# Reading a minibinder interface on DNA polymerase III subunit beta, one mutation at a time

We begin with two sequences. The target is the beta subunit of DNA polymerase III from Gammaproteobacteria, possibly just one domain of it. The binder is a 70-residue minibinder.

Target sequence: MSKQSTTQATSLFIKEVKREFSIQRVLMFGSRVRGDEHGESDIDLAVLMEEASGDFFSLKMKLDDIAYDILLETGMRIQALPIWQNEWQQPERYSNPYLIKNIQREGVAL

Starting binder sequence: DERKIFRAAMRVLKKAVEENPDYLEEDLFEDVEERIEEVFDELGVDDPETREINLEYVRSVRRDLVLARQ

In silico complex, binder last:
């Protein structure tokens, strides 16, 4: 997938997310950051929320609605992972601290 | 509206996990997929590509949930 297509999709996603939610930042992670992506690779985005905590299912469904619109418009599939400040600042409290720590180490701010 | 199809499939996943988080386990998740296929039948979703695209979205959310809970 071209770099311009990835940038177009992520820019549209961030714009729409910021309209509805109070987010600190969005980080790209996973295979596209490591350089081992292939043509079918999803765009993995960590959506870092301003709030201390929230409801995963409720927010995930809303983020996926936005991602679906982006998929239809651009052909790019975004996998959005919401992360709240409690989890971000204290990864050991998260059920998978390794995931949070990897995003902190490897994530690229958009 | 294709968004209705997506939301209906995601609602099945949400309800299944609310009933029993073990539905995220590989063997039991097949039951969730079967429920989603039934919903597709009820909505008249006959196109195989549309069915597969929406199943793949649900699978990706399941993977996110599994990762978040490990």
């Amino acid at each position: 997938m071209s770099k311009q297509s990835t940038t177009q999709a992520t820019s549209l996603f961030i714009k729409e997310v910021k309209r509805e939610f109070s987010i600190q930042r969005v980080l790209m992670f996973g295979s596209r950051v490591r350089g081992d992506e292939h043509g079918e690779s999803d765009i993995d985005l960590a959506v870092l929320m301003e709030e201390a905590s929230g409801d995963f299912f409720s927010l995930k469904m809303k983020l996926d609605d936005i991602a679906y619109d982006i998929l239809l418009e651009t052909g790019m599939r975004i996998q959005a992972l919401p992360i709240w400040q409690n989890e971000w600042q204290q990864p050991e409290r998260y059920s998978n601290p390794y995931l949070i720590k990897n995003i902190q180490r490897e994530g690229v701010a958009l | 509206d294709e968004r209705k199809i997506f939301r209906a499939a995601m609602r099945v996943l949400k309800k299944a996990v609310e009933e029993n988080p073990d539905y995220l386990e590989e063997d039991l998740f097949e039951d969730v997929e079967e429920r989603i296929e039934e919903v597709f039948d009820e909505l008249g979703v006959d196109d195989p590509e549309t069915r597969e695209i929406n199943l793949e979205y649900v699978r990706s959310v399941r993977r996110d949930l599994v990762l978040a809970r490990q």

Now the site. On the target, helices present a greasy, partly aromatic surface: Phe56, Phe57, Met61, Tyr68, Leu71 and Leu72. Acidic residues surround it, among them Asp55, Asp64, Asp65 and Asp69, with Asp42 and Asp44 nearby. Lys60 and Arg77 add positive charge, and Tyr94, Ser95 and Asn96 form a loop at one edge.

Every structure here is modelled, and every effect on binding comes from a calculation on the interface, not from an experiment. The starting binder has no confidently modelled contacts. Each trial is compared with the parent sequence, meaning the best design so far.

## Trial 1: V17I, L67R, A68L

V17I lies in the binder's helix 1, while L67R and A68L lie near the end of helix 3. Together they leave predicted affinity about where it was, so the starting design remains the parent sequence.

Neither the old side chains nor the new ones have a reliable modelled position against the target. The contacts therefore can't explain this result, and we shouldn't read a lesson about charge or size into it.

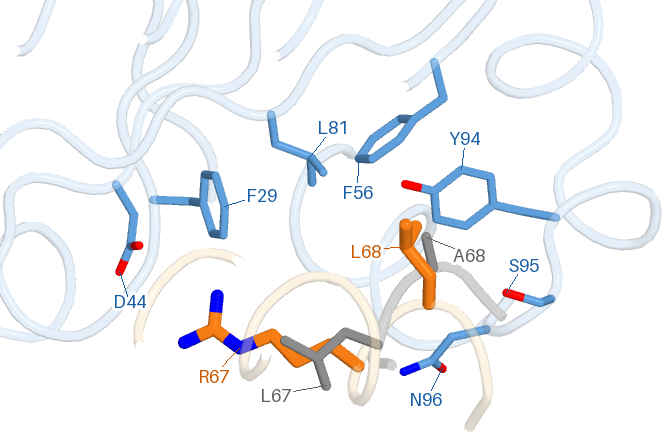
Close-up of L67R and A68L, with the old side chains in gray, the new ones in orange, and target residues including Tyr94, Ser95 and Asn96 in blue. These views use one predicted model apiece and draw its polar contacts as dashes; only those that persist from model to model count as bonds in the text.

## Trial 2: V17Y, Y57F

Here helix 1 receives V17Y and helix 3 receives Y57F. The pair is predicted to strengthen binding, and it becomes the new parent sequence.

Contacts now appear with confidence. The binder's Tyr17 rests on the target's Phe57, and the binder's Phe57 settles among the target's Asp64, Ala67, Tyr68, Leu71 and Arg77. A likely reason is that aromatic side chains suit this largely greasy surface. The two mutations arrive together, so we can't divide the credit.

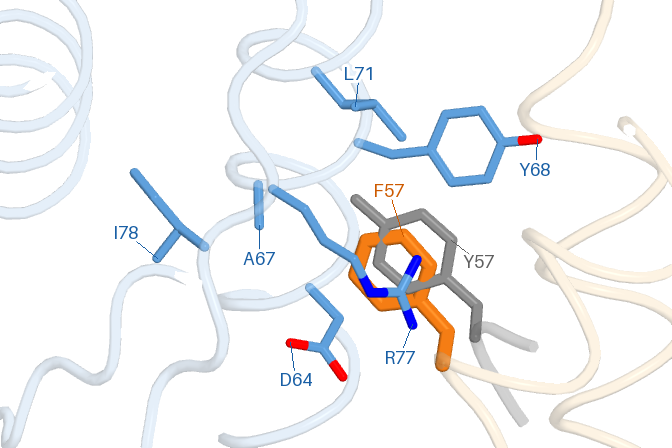
Close-up of Y57F, with target residues including Asp64, Tyr68, Leu71 and Arg77.

## Trial 3: S60H

S60H sits in helix 3, one turn along from Phe57. It is predicted to weaken binding, and the parent sequence stays.

Ser60 hydrogen-bonds to the target's Gln79. His60 keeps that bond, adds one to Asp42 and rests against Gln79 as well. Elsewhere, the backbone of the binder's Glu56 loses its hydrogen bond to Arg77. Perhaps the bulkier histidine disturbs its surroundings, since its own contacts look no poorer.

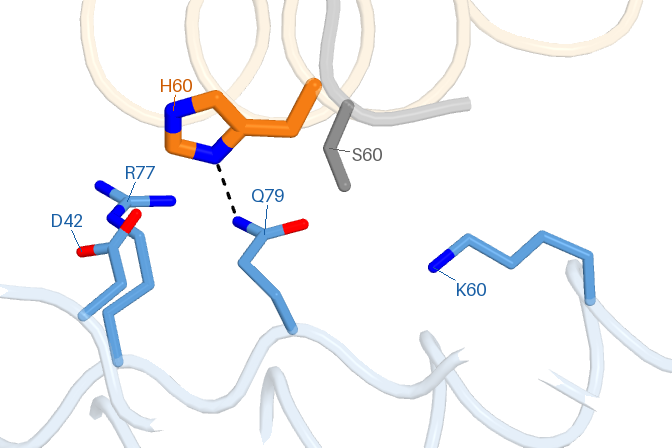
Close-up of S60H, with target residues Asp42, Lys60, Arg77 and Gln79.

## Trial 4: L65W

L65W is a single change in helix 3. Predicted affinity increases by a large margin, and Trp65 enters the parent sequence.

Leu65 touches the target's Phe56 and Phe57; Trp65 is modelled against Phe56 only. Around it, the binder's Leu24 reaches Phe57 and Val61 reaches Met61, but Arg7 and Arg63 lose salt bridges to Asp65 and Asp44. The contact list alone doesn't account for so large a gain. Tryptophan's broad aromatic surface beside Phe56 may contribute.

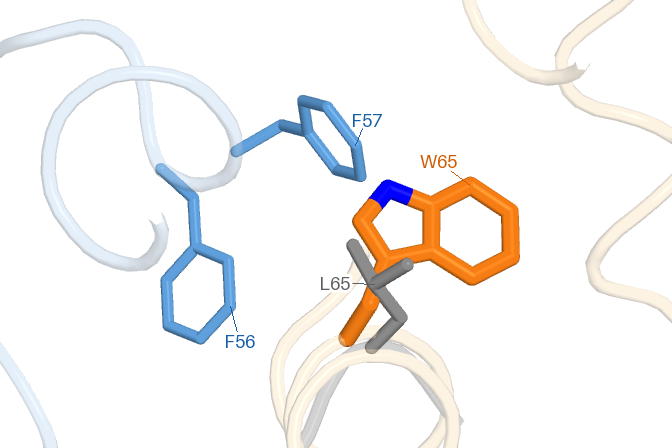
Close-up of L65W, with target residues Phe56 and Phe57.

## Trial 5: W65I

The same position changes again, this time through W65I. The mutation is predicted to be very harmful, and Trp65 is kept.

Ile65 touches both Phe56 and Phe57, and the binder's Arg7 regains its salt bridge to Asp65. Against that, Phe6 no longer rests on Asp65, and Leu24 and Val61 lose contact with the target's Phe57. One plausible reading is that isoleucine is too small to replace tryptophan in this sequence.

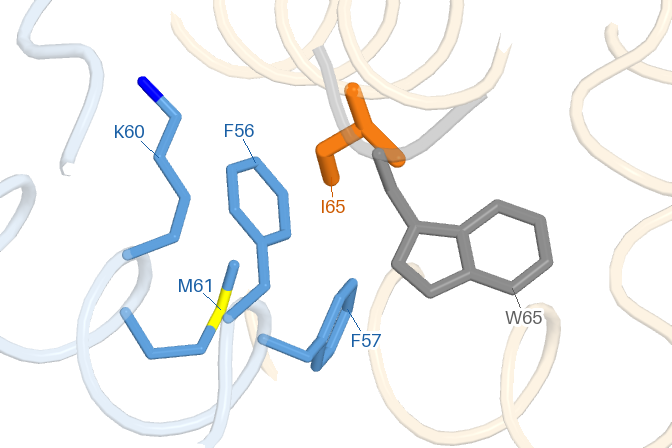
Close-up of W65I, with target residues Phe56, Phe57, Lys60 and Met61.

## Trial 6: Y17S, W65I

W65I returns, now joined by Y17S in helix 1. Predicted affinity decreases sharply, and the parent sequence is unchanged.

Tyr17 rests on the target's Phe57, whereas Ser17 hardly reaches it. Ile65 again touches Phe56 and Phe57. The binder's Leu24 and Val61 lose contacts, as does the backbone of Arg69, which was bonded to the backbone of Ser95. W65I alone already costs this much, so the trial can't tell us what Y17S adds.

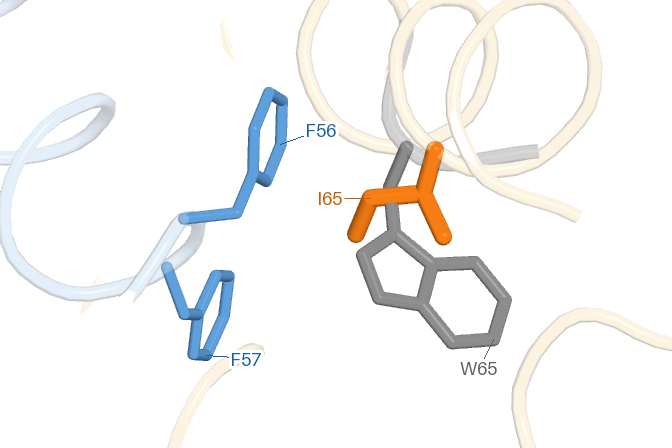
Close-up of W65I, with target residues Phe56 and Phe57.

## Trial 7: F6N, L24I, E56R

This trial combines F6N in helix 1, L24I in a loop and E56R in helix 3. The combination is predicted to weaken binding greatly, so none of it is carried forward.

Phe6 touches Asp65 and Tyr68; Asn6 keeps only Tyr68. Ile24 has little contact left with the target's Phe57. Glu56 forms a salt bridge with Arg77, while Arg56 places like charge beside it. That repulsion is a reasonable suspect, but all three mutations share the blame.

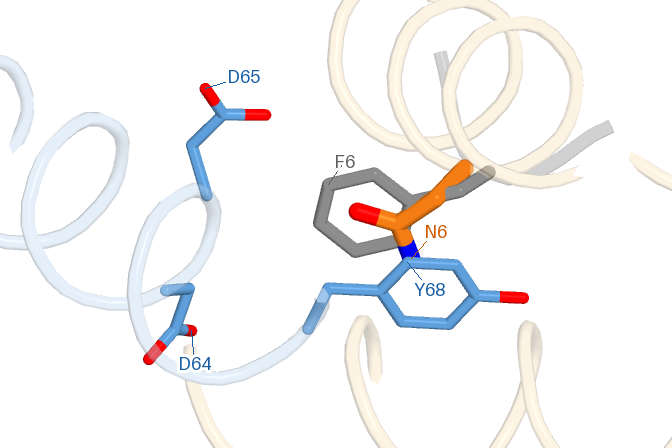
Close-up of F6N, with target residues Asp64, Asp65 and Tyr68.

## Trial 8: E2K, L24I, Q70A

E2K opens helix 1, L24I is in the loop and Q70A is the binder's last residue. As a set they are predicted to be very harmful, and the parent sequence holds.

Lys2 still lies against Leu72, and its backbone gains a hydrogen bond to Tyr68. Ile24 again loses most of its contact with the target's Phe57. Gln70 gives up a hydrogen bond to Glu87 and contact with Arg93. Alanine's short, nonpolar side chain can't replace that polar contact, though we can't say which mutation matters most.

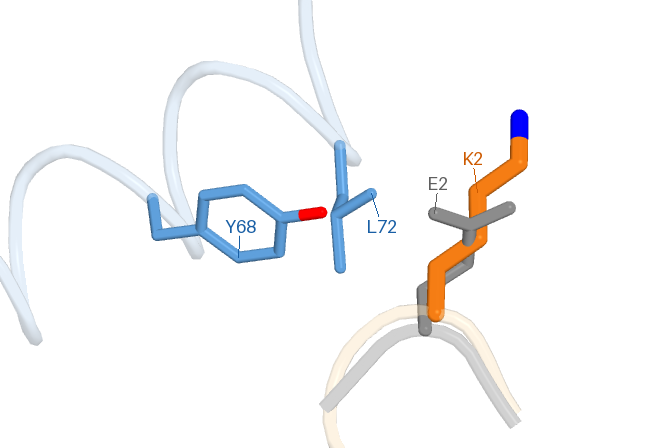
Close-up of E2K, with target residues Tyr68 and Leu72.

## Trial 9: Y17S, E30A

Y17S appears again, paired with E30A in helix 2. The result is a large predicted loss of affinity, and the parent sequence stays as it is.

Position 30 has no steady contact with the target before or after. Ser17 still touches the target's Phe57, but it offers far less surface than tyrosine, which may be part of the cost. Contacts from the binder's Val61, Ala68 and Gln70 also disappear, while Arg7 gains a salt bridge to Asp65. The separate effects remain unresolved.

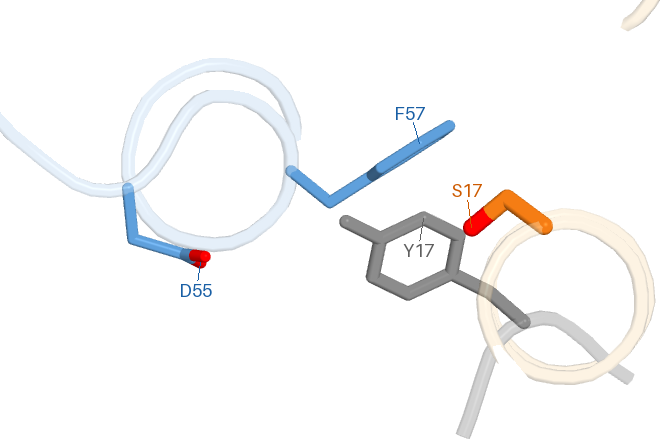
Close-up of Y17S, with target residues Asp55 and Phe57.

## Trial 10: E2L

E2L stands alone, at the start of helix 1. It is predicted to be harmless, with affinity about the same, and the parent sequence keeps Glu2.

Both Glu2 and Leu2 rest on the target's Leu72. Leucine is the more natural partner for a greasy neighbor, yet no clear gain follows. The shared contact fits the flat result.

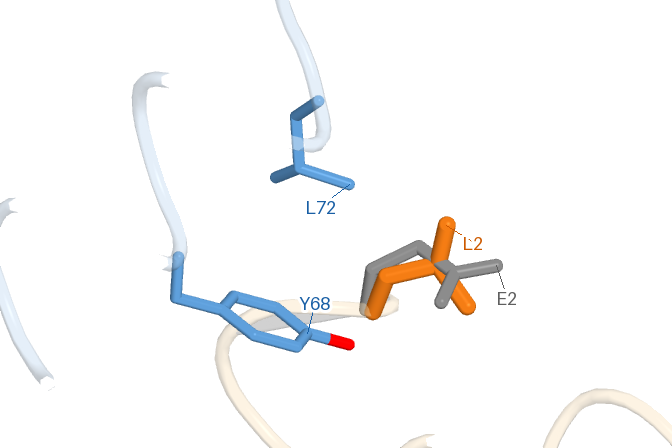
Close-up of E2L, with target residues Tyr68 and Leu72.

## Trial 11: R3K, I53T

R3K is in helix 1 and I53T in helix 3. Predicted affinity barely moves, and neither mutation is adopted.

Lys3 preserves the salt bridges that Arg3 makes with Asp65 and Asp69, shifting its other contact from Leu72 to Tyr68. Position 53 only grazes Tyr68 and Leu71 with either side chain. Keeping the positive charge at position 3 probably helps explain the tolerance.

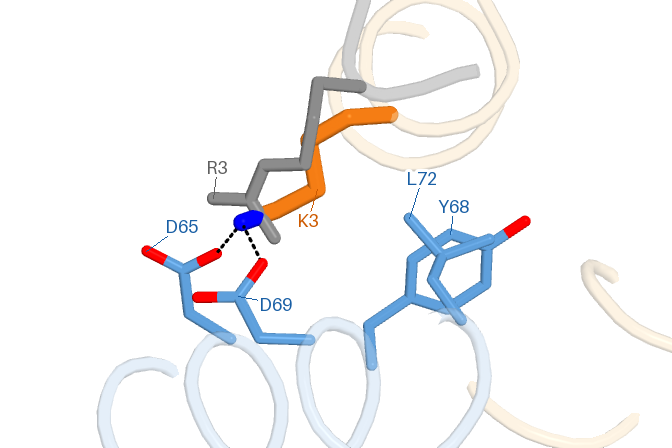
Close-up of R3K, with target residues Asp65, Tyr68, Asp69 and Leu72.

## Trial 12: L13Q, E56V, F57L

L13Q is in helix 1, while E56V and F57L are neighbors in helix 3. Together they are predicted to weaken binding severely, and the parent sequence survives intact.

Leu13 had rested on the target's Phe57, Glu56 had paired with Arg77, and the binder's Phe57 had touched five target residues. None of the replacements has a confidently modelled contact. Losing greasy, charged and aromatic contacts at once is a sensible explanation, but it doesn't single out a culprit.

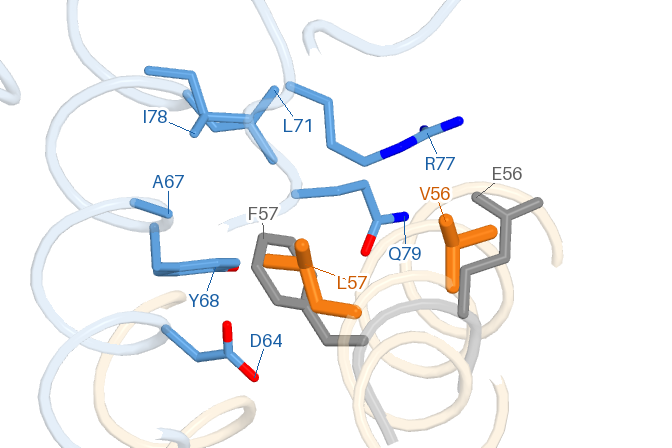
Close-up of E56V and F57L, with target residues including Asp64, Tyr68, Leu71 and Arg77.

## Trial 13: Y17S

Now Y17S is tested by itself in helix 1. It is predicted to weaken binding, though less drastically than the combinations containing it, and Tyr17 remains in the parent sequence.

Serine still touches the target's Phe57, so the contact is not abolished. The binder's Val61, Arg63 and Gln70 each lose a contact, with Met61, Gln79 and Glu87 respectively. The likely reason is size and aromaticity: serine offers Phe57 much less than tyrosine does.

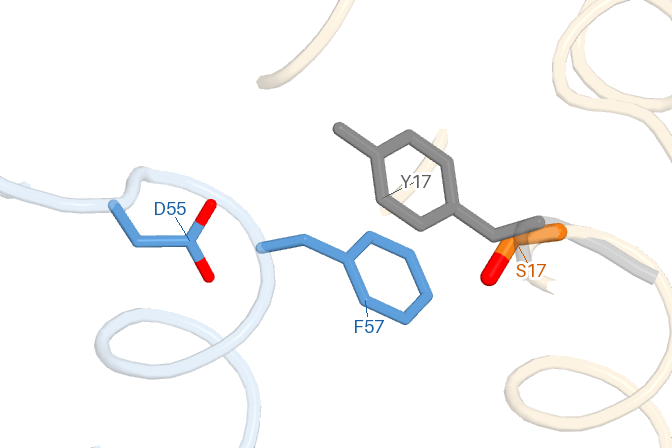
Close-up of Y17S, with target residues Asp55 and Phe57.

## Trial 14: R69Y, Q70Y

R69Y and Q70Y put two tyrosines at the binder's C-terminal end. The pair is predicted to be harmful, and the parent sequence stays.

Tyr69 rests on Phe56, but the backbone bond between position 69 and Ser95 is lost. Tyr70 scarcely meets Ser95, where Gln70 had bonded to Glu87 and touched Arg93. Added aromatic surface doesn't seem to repay the lost polar contacts, although the two mutations can't be separated.

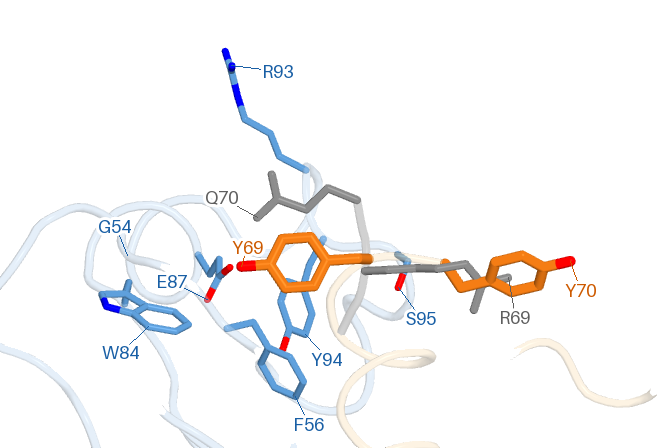
Close-up of R69Y and Q70Y, with target residues including Phe56, Glu87, Arg93 and Ser95.

## Trial 15: E2V, F57L, Q70M

E2V, F57L and Q70M touch both ends of the binder and the middle of helix 3. Predicted affinity decreases greatly, and all three are set aside.

None of the new side chains has a reliable modelled contact. Glu2 loses Leu72, the binder's Phe57 loses its whole set of neighbors, and Gln70 loses Glu87 and Arg93. Replacing the aromatic ring at position 57 may matter here, but this trial doesn't isolate it.

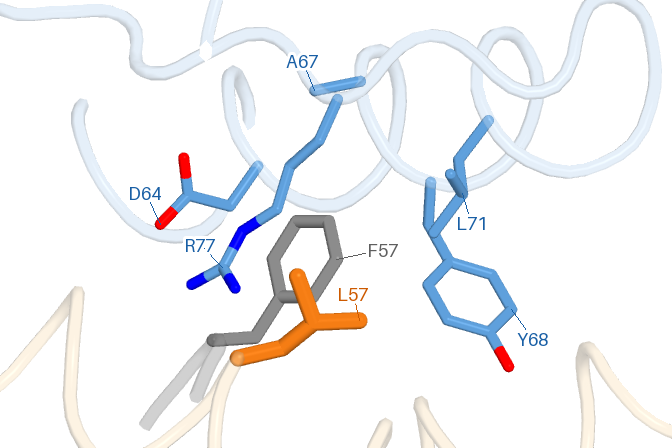
Close-up of F57L, with target residues Asp64, Ala67, Tyr68, Leu71 and Arg77.

## Trial 16: K14R, D64I, W65I

K14R is in helix 1; D64I and W65I are adjacent in helix 3. The trio is predicted to strengthen binding, and it becomes the new parent sequence.

Arg14 forms a salt bridge with Asp55 and touches the target's Phe57 and Met61. Ile64 gives up a salt bridge to Lys60 but rests on Phe29, Gln79 and Leu81. Ile65 meets Phe56 and Phe57. Since W65I alone was costly in the previous parent, the gain presumably depends on K14R, D64I or both.

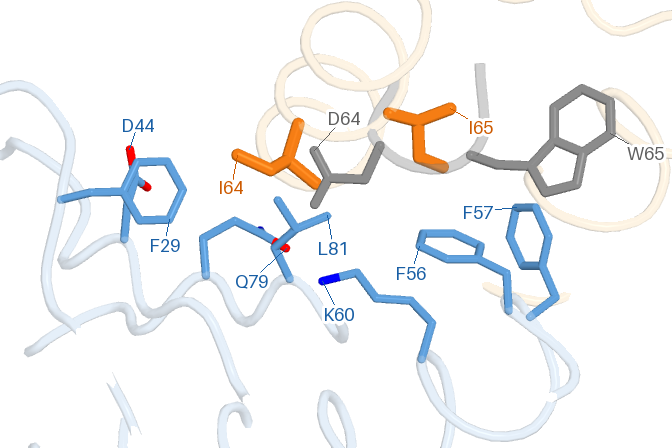
Close-up of D64I and W65I, with target residues including Phe29, Phe56, Phe57, Lys60 and Leu81.

## Trial 17: V61S

V61S is a small change in helix 3. It is predicted to weaken binding, so Val61 stays in the parent sequence.

Val61 only skims the target's Lys60, Asp64 and Gln79. Ser61 gains a hydrogen bond to Asp64, and the binder's Ser60 now rests on Gln79. On contacts alone this looks like an improvement, so they don't explain the loss. Serine's smaller greasy surface is one possibility.

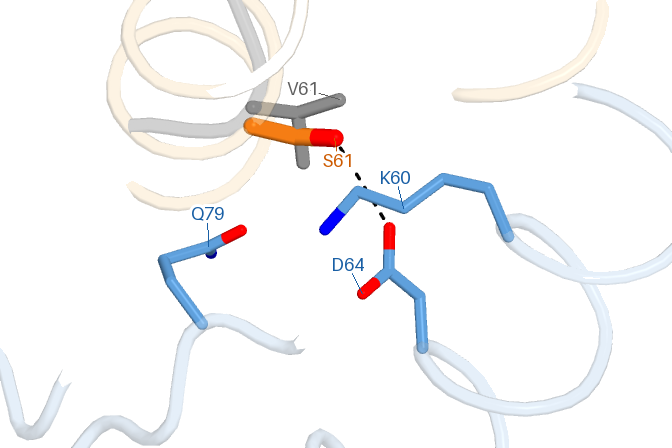
Close-up of V61S, with target residues Lys60, Asp64 and Gln79.

## Trial 18: F57L

Finally, F57L is tried alone in helix 3. It is predicted to be harmful, and Phe57 remains.

Leu57 keeps Tyr68, Leu71 and Arg77 but loses Asp64 and Ala67. Nearby, Arg3 loses its salt bridge to Asp65, and Arg14 leaves Met61. Leucine is greasy too, so the missing aromatic ring is a plausible reason for the drop.

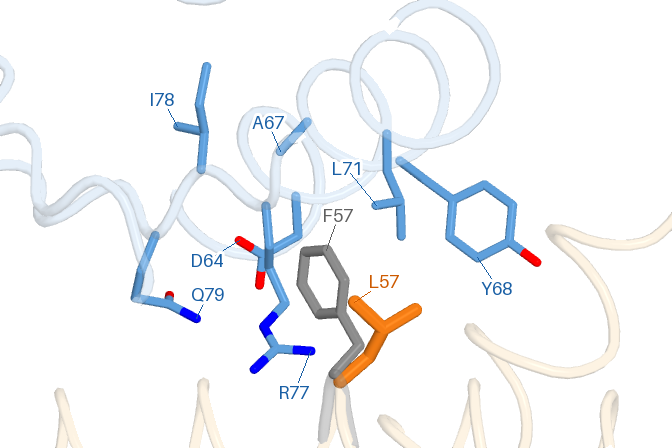
Close-up of F57L, with target residues including Asp64, Ala67, Tyr68, Leu71 and Arg77.

## The final design

The overall best is the design from trial 16, with predicted affinity far above that of the starting binder. It carries K14R, V17Y, Y57F, D64I and L65I relative to the start.

Final binder sequence: DERKIFRAAMRVLRKAYEENPDYLEEDLFEDVEERIEEVFDELGVDDPETREINLEFVRSVRRIIVLARQ

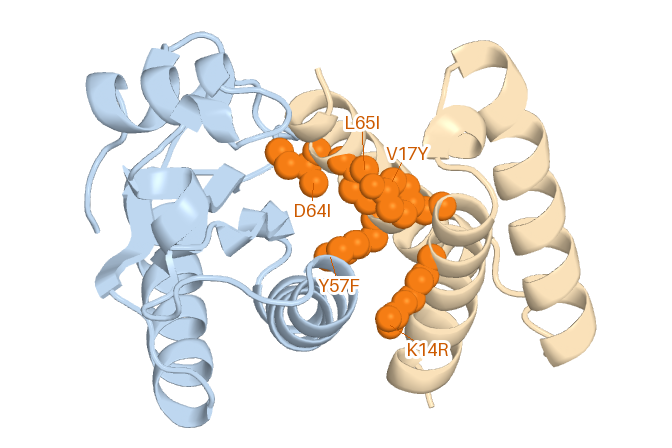
The whole final complex, with the target in pale blue, the binder in pale orange, and the side chains that differ from the start as orange spheres.

## What this target wants from a binder

The predictions favor an aromatic anchor at position 57, where phenylalanine sits among Asp64, Ala67, Tyr68, Leu71 and Arg77. Leucine is worse there when tested alone. They also favor tyrosine over serine at position 17, facing the target's Phe57.

Positions 64 and 65 should be considered together. Tryptophan at 65 does well beside Asp64, while isoleucine at 65 succeeds only alongside Ile64 and Arg14. Greasy side chains suit this region, but the best choice depends on the neighbors.

Around that core, positive charge matches the target's acidic rim. In the final model, Arg3, Arg7, Arg14 and Arg63 all form salt bridges with aspartates. Lysine appears tolerated at position 3, although it was tested only alongside I53T. Position 2 accepts leucine as readily as glutamate.

The predictions advise against histidine at position 60 and serine at position 61. They also give reason for caution about placing positive charge at position 56, near Arg77, or replacing Gln70, but those changes were tested only in combinations. Above all, a new contact is not a guarantee: several mutations gain one and still lose predicted affinity.